A minibinder for a glutaredoxin domain-containing protein

The surface covered by this binder was a short helix and the loop that follows it, on a glutaredoxin domain-containing protein from Candidatus Methanollivieraceae. The binder, 67 residues long, lay against it with its second and third helices. All structures here were computed, and every effect on binding came from a calculation rather than an experiment.

The target sequence: MHKNRRFLAYGNQRFPTIKIFTLPVCPKCHLLMDKMEELGIKFEELTMTDPEPQTELLMNDIYTNVTPVLFLNGRYYTHRDLFDGEYVRENIIKLLEGREVK

The starting binder: MSRRIIEEIEAEVRRVAEALRGRSERERRRAARRILRRILRRNPDLSPEEARAVKNYLKRRLAEEAA

The target's helix presented P51, E52, Q54, T55, E56, L58, M59 and N60, and its loop added D61, Y63, T64 and N65. Facing them were R29, A32, R33, L36, R37, L40 and R41 on the binder's second helix, and P48, A51, R52 and K55 on its third. Every mutation was made in the binder, and each design was built on the running best and compared with it.

The first design combined L36R and R52Y, and their predicted effect on binding was severely detrimental. The binder's L36 had rested on the target's T55, L58 and M59, and its R52 on the target's Y63. The variant could not be placed with confidence. A charge on that largely hydrophobic patch was a plausible culprit, though either mutation could have been responsible.

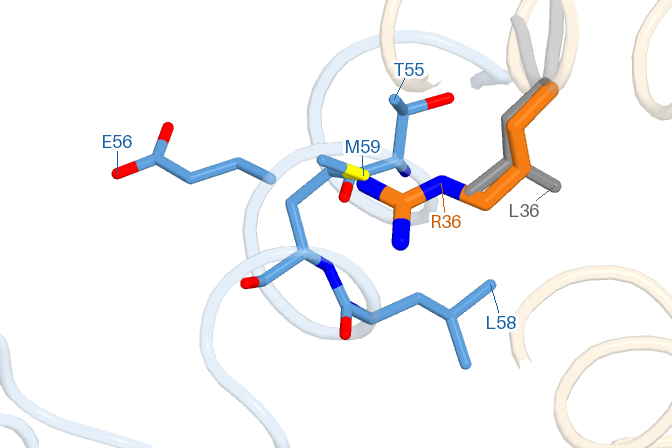
L36R, laid onto the earlier pose near target T55, L58 and M59, with the old side chain gray, the new one orange and target residues blue. These views use one predicted model apiece and draw its polar contacts as dashes; the discussion ignores those that don't recur across predictions.

With L36F and A51W, the modelled complex seemed far more loosely bound. Both binder positions had touched the target's L58, and with aromatic rings in their place no reliable pose emerged. Two bulky groups converging on one leucine may have left the helices no room to settle.

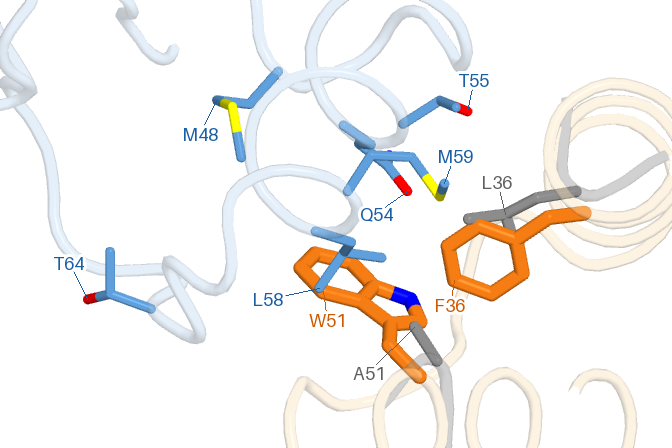
L36F and A51W beside target Q54, T55, L58 and M59.

Given R37H, the model expected improved binding, and this design became the running best. The arginine had lain against the target's E52 and T55 and formed a salt bridge with E52. Histidine gave up the bridge, but kept both neighbors and added the target's P51. A compact ring against proline was apparently worth more than the charge pair.

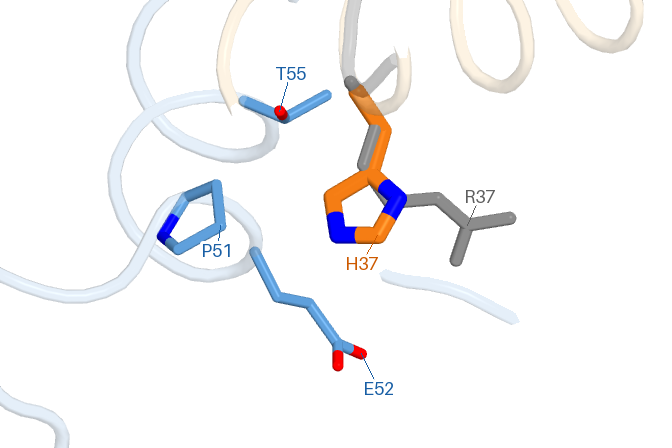
R37H with target P51, E52 and T55.

The predicted effect of R41A on binding was neutral. Alanine still touched the target's P51, as arginine had, which suggested that the long chain and its charge added little. The running best kept R41.

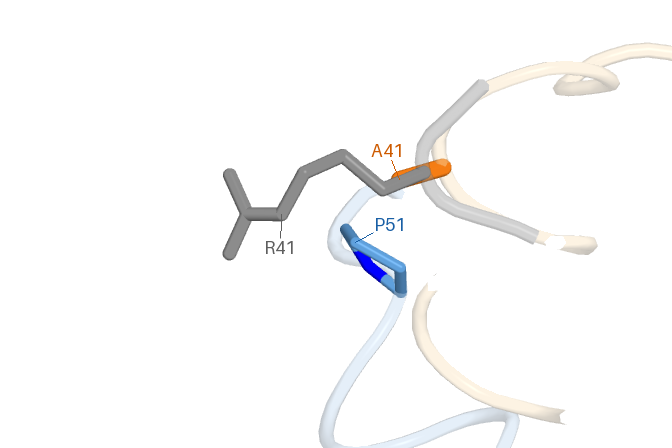
R41A next to target P51.

With L36Y, the predicted complex seemed much more loosely bound. Where leucine had fitted against the target's T55, L58 and M59, tyrosine left the binder without a trustworthy placement. This mutation came alone, so the loss belonged to position 36, probably because a broad, rigid ring with a polar tip fitted that space poorly.

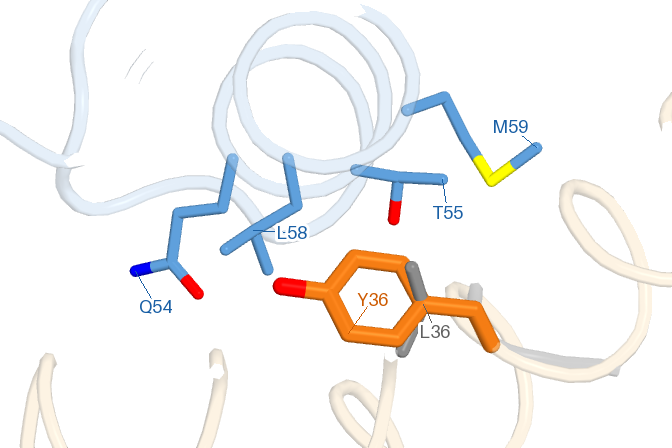
L36Y, laid onto the earlier pose among target Q54, T55, L58 and M59.

Given R33L and L40V, the model expected greatly diminished binding. In the running best, R33 had reached the target's E56 and M59, and L40 its Q54 and T55. Both replacements were shorter, and one removed a positive charge near a glutamate. With no dependable structure for the variant, their separate roles stayed unclear.

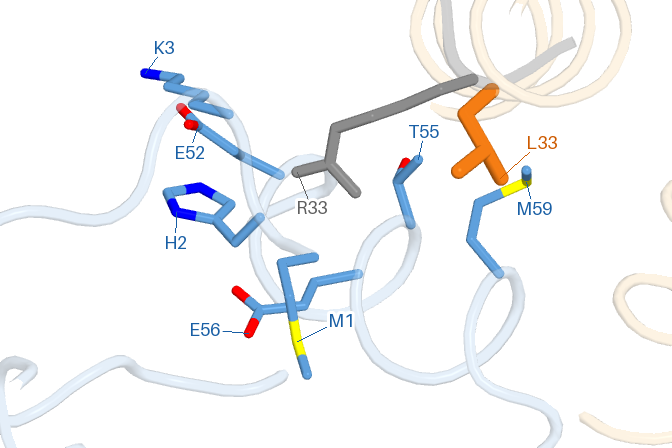
R33L, laid onto the earlier pose near target E52, E56 and M59.

The computed effect of R52H and K55R on binding was strongly detrimental. The binder's R52 had leaned on the target's Y63. Its K55 had done much more, touching the target's L58 and Y63, forming a salt bridge with D61, and hydrogen bonding to Y63 and the backbone of L58. The variant's pose was uncertain. Arginine kept the charge, but its broad, flat tip may not have suited a site arranged around lysine's small amino group; the histidine could also have contributed.

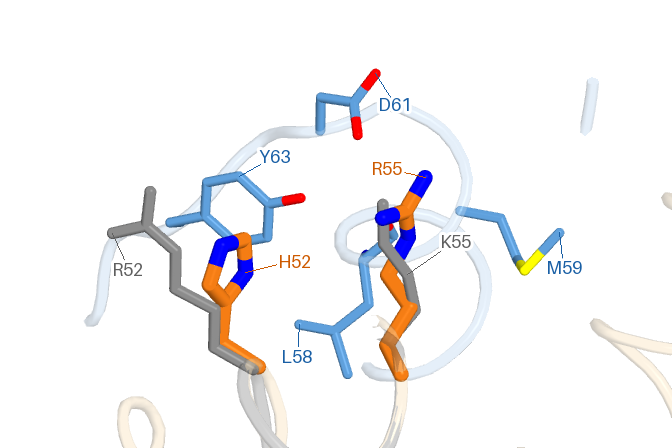
K55R and R52H, laid onto the earlier pose by target L58, D61 and Y63.

With A32S, the modelled complex seemed about as tightly bound as before. Serine touched the target's M59 just as alanine had, while the binder's K55 stopped packing against the target's Y63. A small polar group appeared tolerable here, but it was not carried forward.

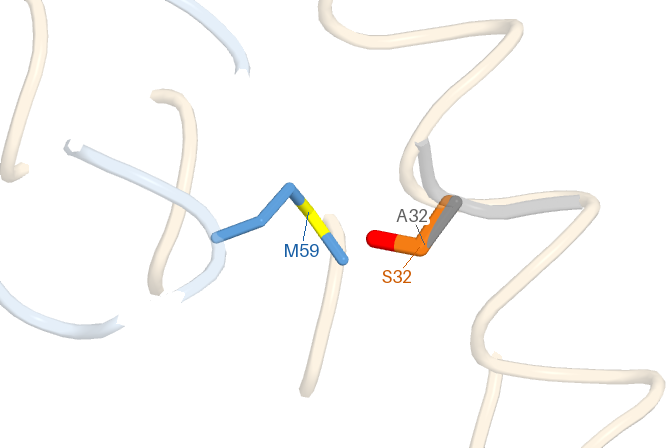
A32S beside target M59.

Given R33A, the model expected diminished binding. Arginine had spanned the target's E56 and M59, whereas alanine reached only M59. A lone methyl group presumably covered too little of this partly polar edge, and R33 stayed.

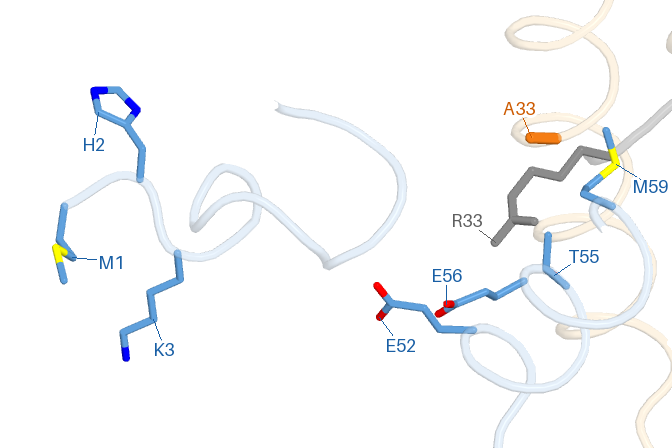
R33A with target E52, T55, E56 and M59.

The predicted effect of K59M on binding was favorable. The lysine, on the binder's third helix, had made no lasting contact with the target. The new methionine settled against the target's own M59, and the binder's K55 shifted its packing from the target's Y63 to that same residue. A flexible, nonpolar chain probably helped by covering more of the target's methionine. The running best now carried R37H and K59M.

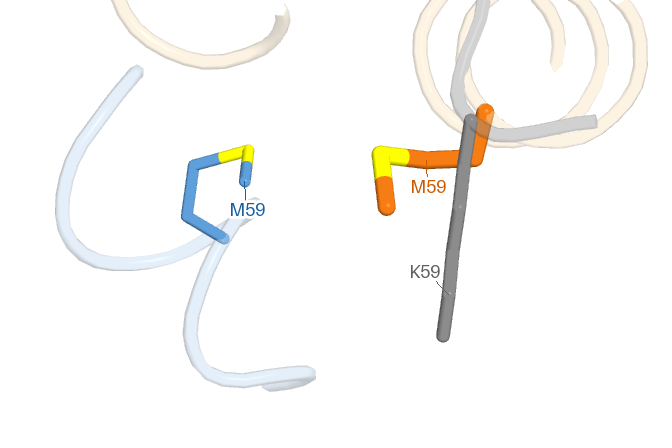
The binder's K59M next to the target's M59.

With A51V, the predicted complex seemed far more loosely bound. Alanine had only grazed the target's Q54 and L58. Valine pressed more fully on L58, while the binder's K55 lost touch with the target's M59. These contacts did little to explain so large a drop. Valine branches close to the backbone and favors helices less than alanine does, so crowding or strain was a possibility.

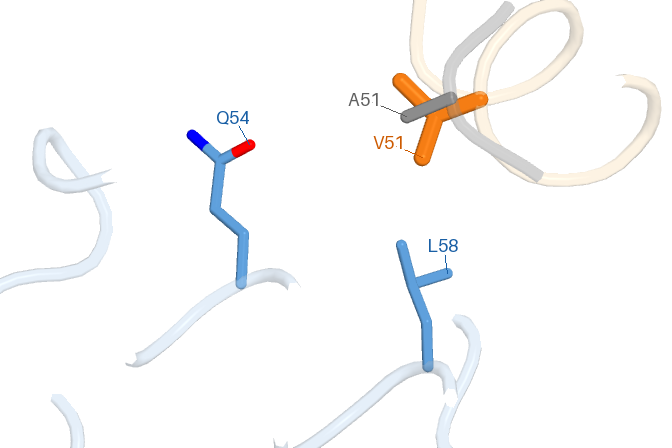
A51V beside target Q54 and L58.

Given P48L and R52K, the model expected improved binding, and both joined the running best. Proline had just brushed the target's N65, whereas leucine lay across Y63, T64 and N65. Lysine kept arginine's contact with the target's Y63, and the binder's A51 now sat against the target's L58. Wider coverage of the loop was the likeliest explanation, although neither mutation was tested alone.

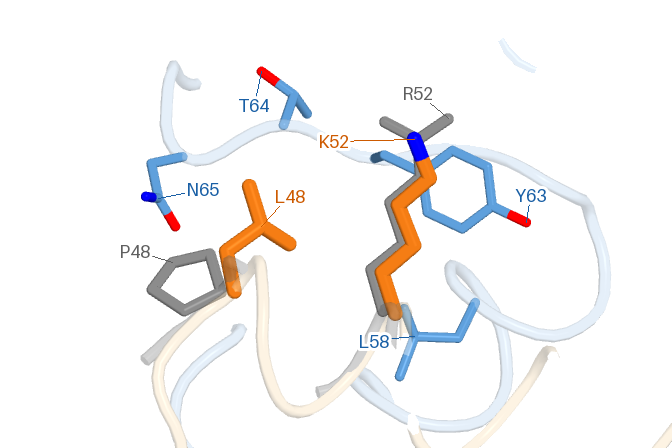
P48L and R52K with target L58, Y63, T64 and N65.

The computed effect of L36D on binding was severely detrimental. Leucine's fit against the target's T55, L58 and M59 gave way to a complex that could not be modelled reliably. Burying a carboxylate without a partner is costly. Together with the tyrosine result, this suggested that the position needed both the shape and the nonpolar character of leucine.

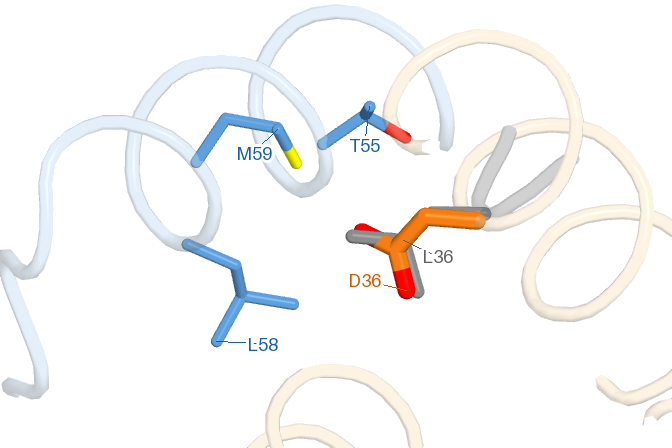
L36D, laid onto the earlier pose by target T55, L58 and M59.

With R29H and A32G, the modelled complex seemed just about as tightly bound. Histidine reproduced arginine's contact with the target's M59, including the hydrogen bond to its backbone. Glycine made only glancing contact with that methionine, where alanine had packed, and the binder's A51 slipped off the target's L58. These losses seemed to matter little, and the running best was unchanged.

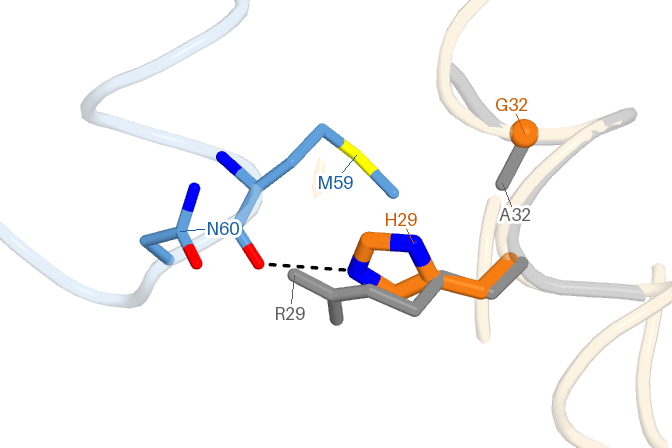
R29H and A32G near target M59 and N60.

Given L40W and K52R, the model expected sharply diminished binding. Tryptophan kept leucine's contacts with the target's Q54 and T55, reached L58 and hydrogen bonded to Q54. Arginine, like lysine, lay on the target's Y63, and the binder's R33 gained a salt bridge with the target's E56. However, the binder's R29 no longer packed against the target's M59, nor its A51 against L58. The contacts alone did not account for the drop. Since arginine had occupied position 52 in earlier running bests, the tryptophan's bulk was the stronger suspect.

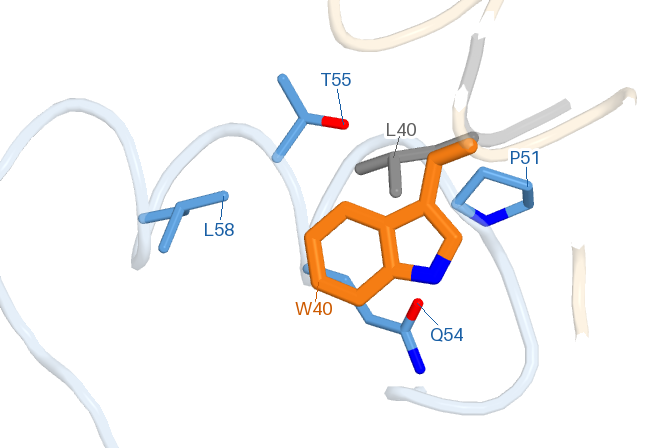
L40W among target P51, Q54, T55 and L58.

The predicted effect of R29K and K52Q on binding was neutral. Lysine stayed against the target's M59 but lacked arginine's hydrogen bond to its backbone. Glutamine took over the contact with the target's Y63, and the binder's A51 lost its packing on L58. Neither that hydrogen bond nor a charge at position 52 looked essential, and the pair was not kept.

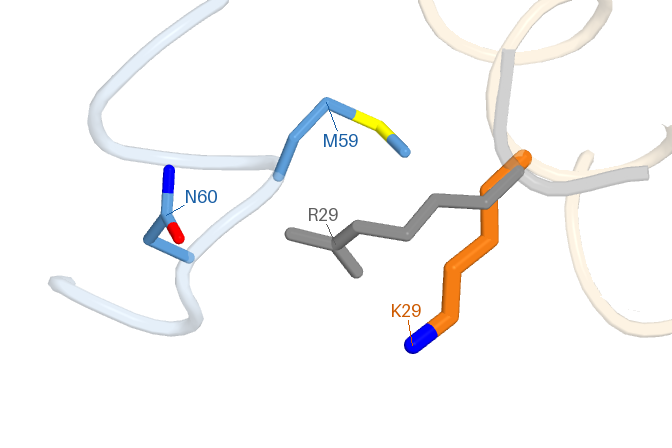
R29K beside target M59 and N60.

With A32R and R33Q, the modelled complex seemed about as tightly bound as the running best, which stayed in place. Arginine at position 32 only skimmed the target's M59, where alanine had packed. Glutamine held on to M59 but lost R33's contact with the target's E56 and the salt bridge it then had with E52. The binder's A51 and K55 also stopped packing on the target's L58 and M59, respectively. Glutamine may have covered enough of this edge where alanine had not, or the neighboring arginine may have compensated.

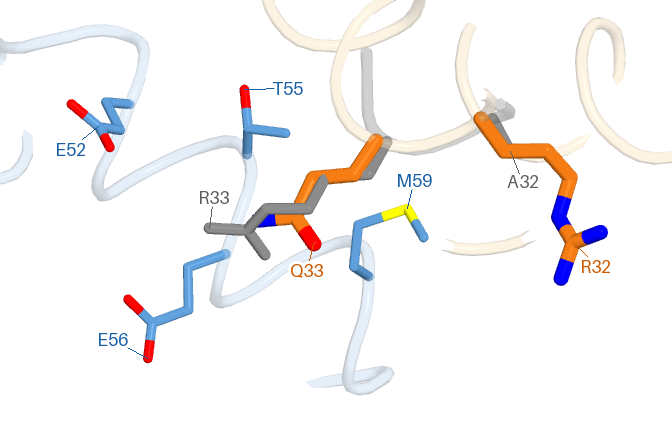
R33Q and A32R with target E52, T55, E56 and M59.

Given L48I and K55Q, the model expected much weaker binding. Isoleucine touched only the target's Y63, giving up T64 and N65. Glutamine preserved lysine's packing on the target's L58 and its hydrogen bonds to Y63 and the L58 backbone, but lost the contact with M59 and the salt bridge with D61. Both mutations loosened the hold on the loop, and their costs could not be separated.

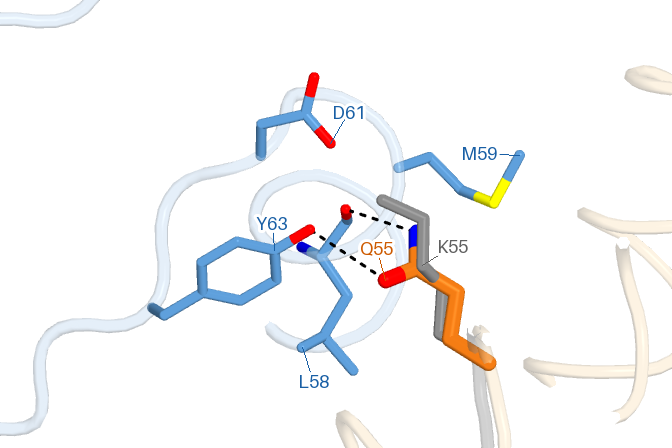
K55Q with target L58, M59, D61 and Y63.

The best design overall therefore carried R37H, P48L, R52K and K59M. It was predicted to bind far better than the starting design, with a confidently modelled interface.

Its sequence: MSRRIIEEIEAEVRRVAEALRGRSERERRRAARRILHRILRRNPDLSLEEAKAVKNYLMRRLAEEAA

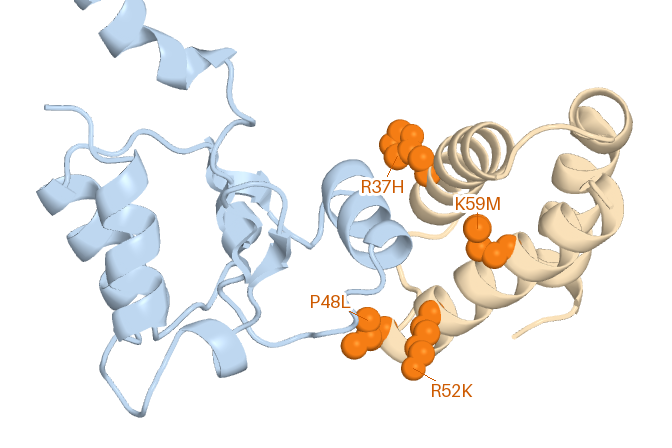
The whole final complex, with the target pale blue, the binder pale orange and the side chains that differ from the start as orange spheres.

What the predictions favored, above all, was close nonpolar packing on the target's T55, L58 and M59. That meant leucine at binder position 36, a small alanine at 51 and methionine at 59. Leucine also remained the choice at 40, though its replacements were tried only in pairs. Toward the target's P51 and E52, histidine at binder position 37 was preferred to arginine, even at the cost of a salt bridge.

On the target's loop, the favored arrangement was leucine at binder position 48, lying across Y63, T64 and N65, and lysine at 55, pairing with D61 and hydrogen bonding to Y63, although the evidence for both came from paired mutations. Binder position 33 seemed to need a long polar side chain, while 29, 32 and 41 tolerated change, and lysine or glutamine served at 52. The things to avoid, by these predictions, were charges or aromatic rings at binder position 36, alanine at 33, and added bulk at 51 and probably 40, even where a larger side chain made more contact with the target.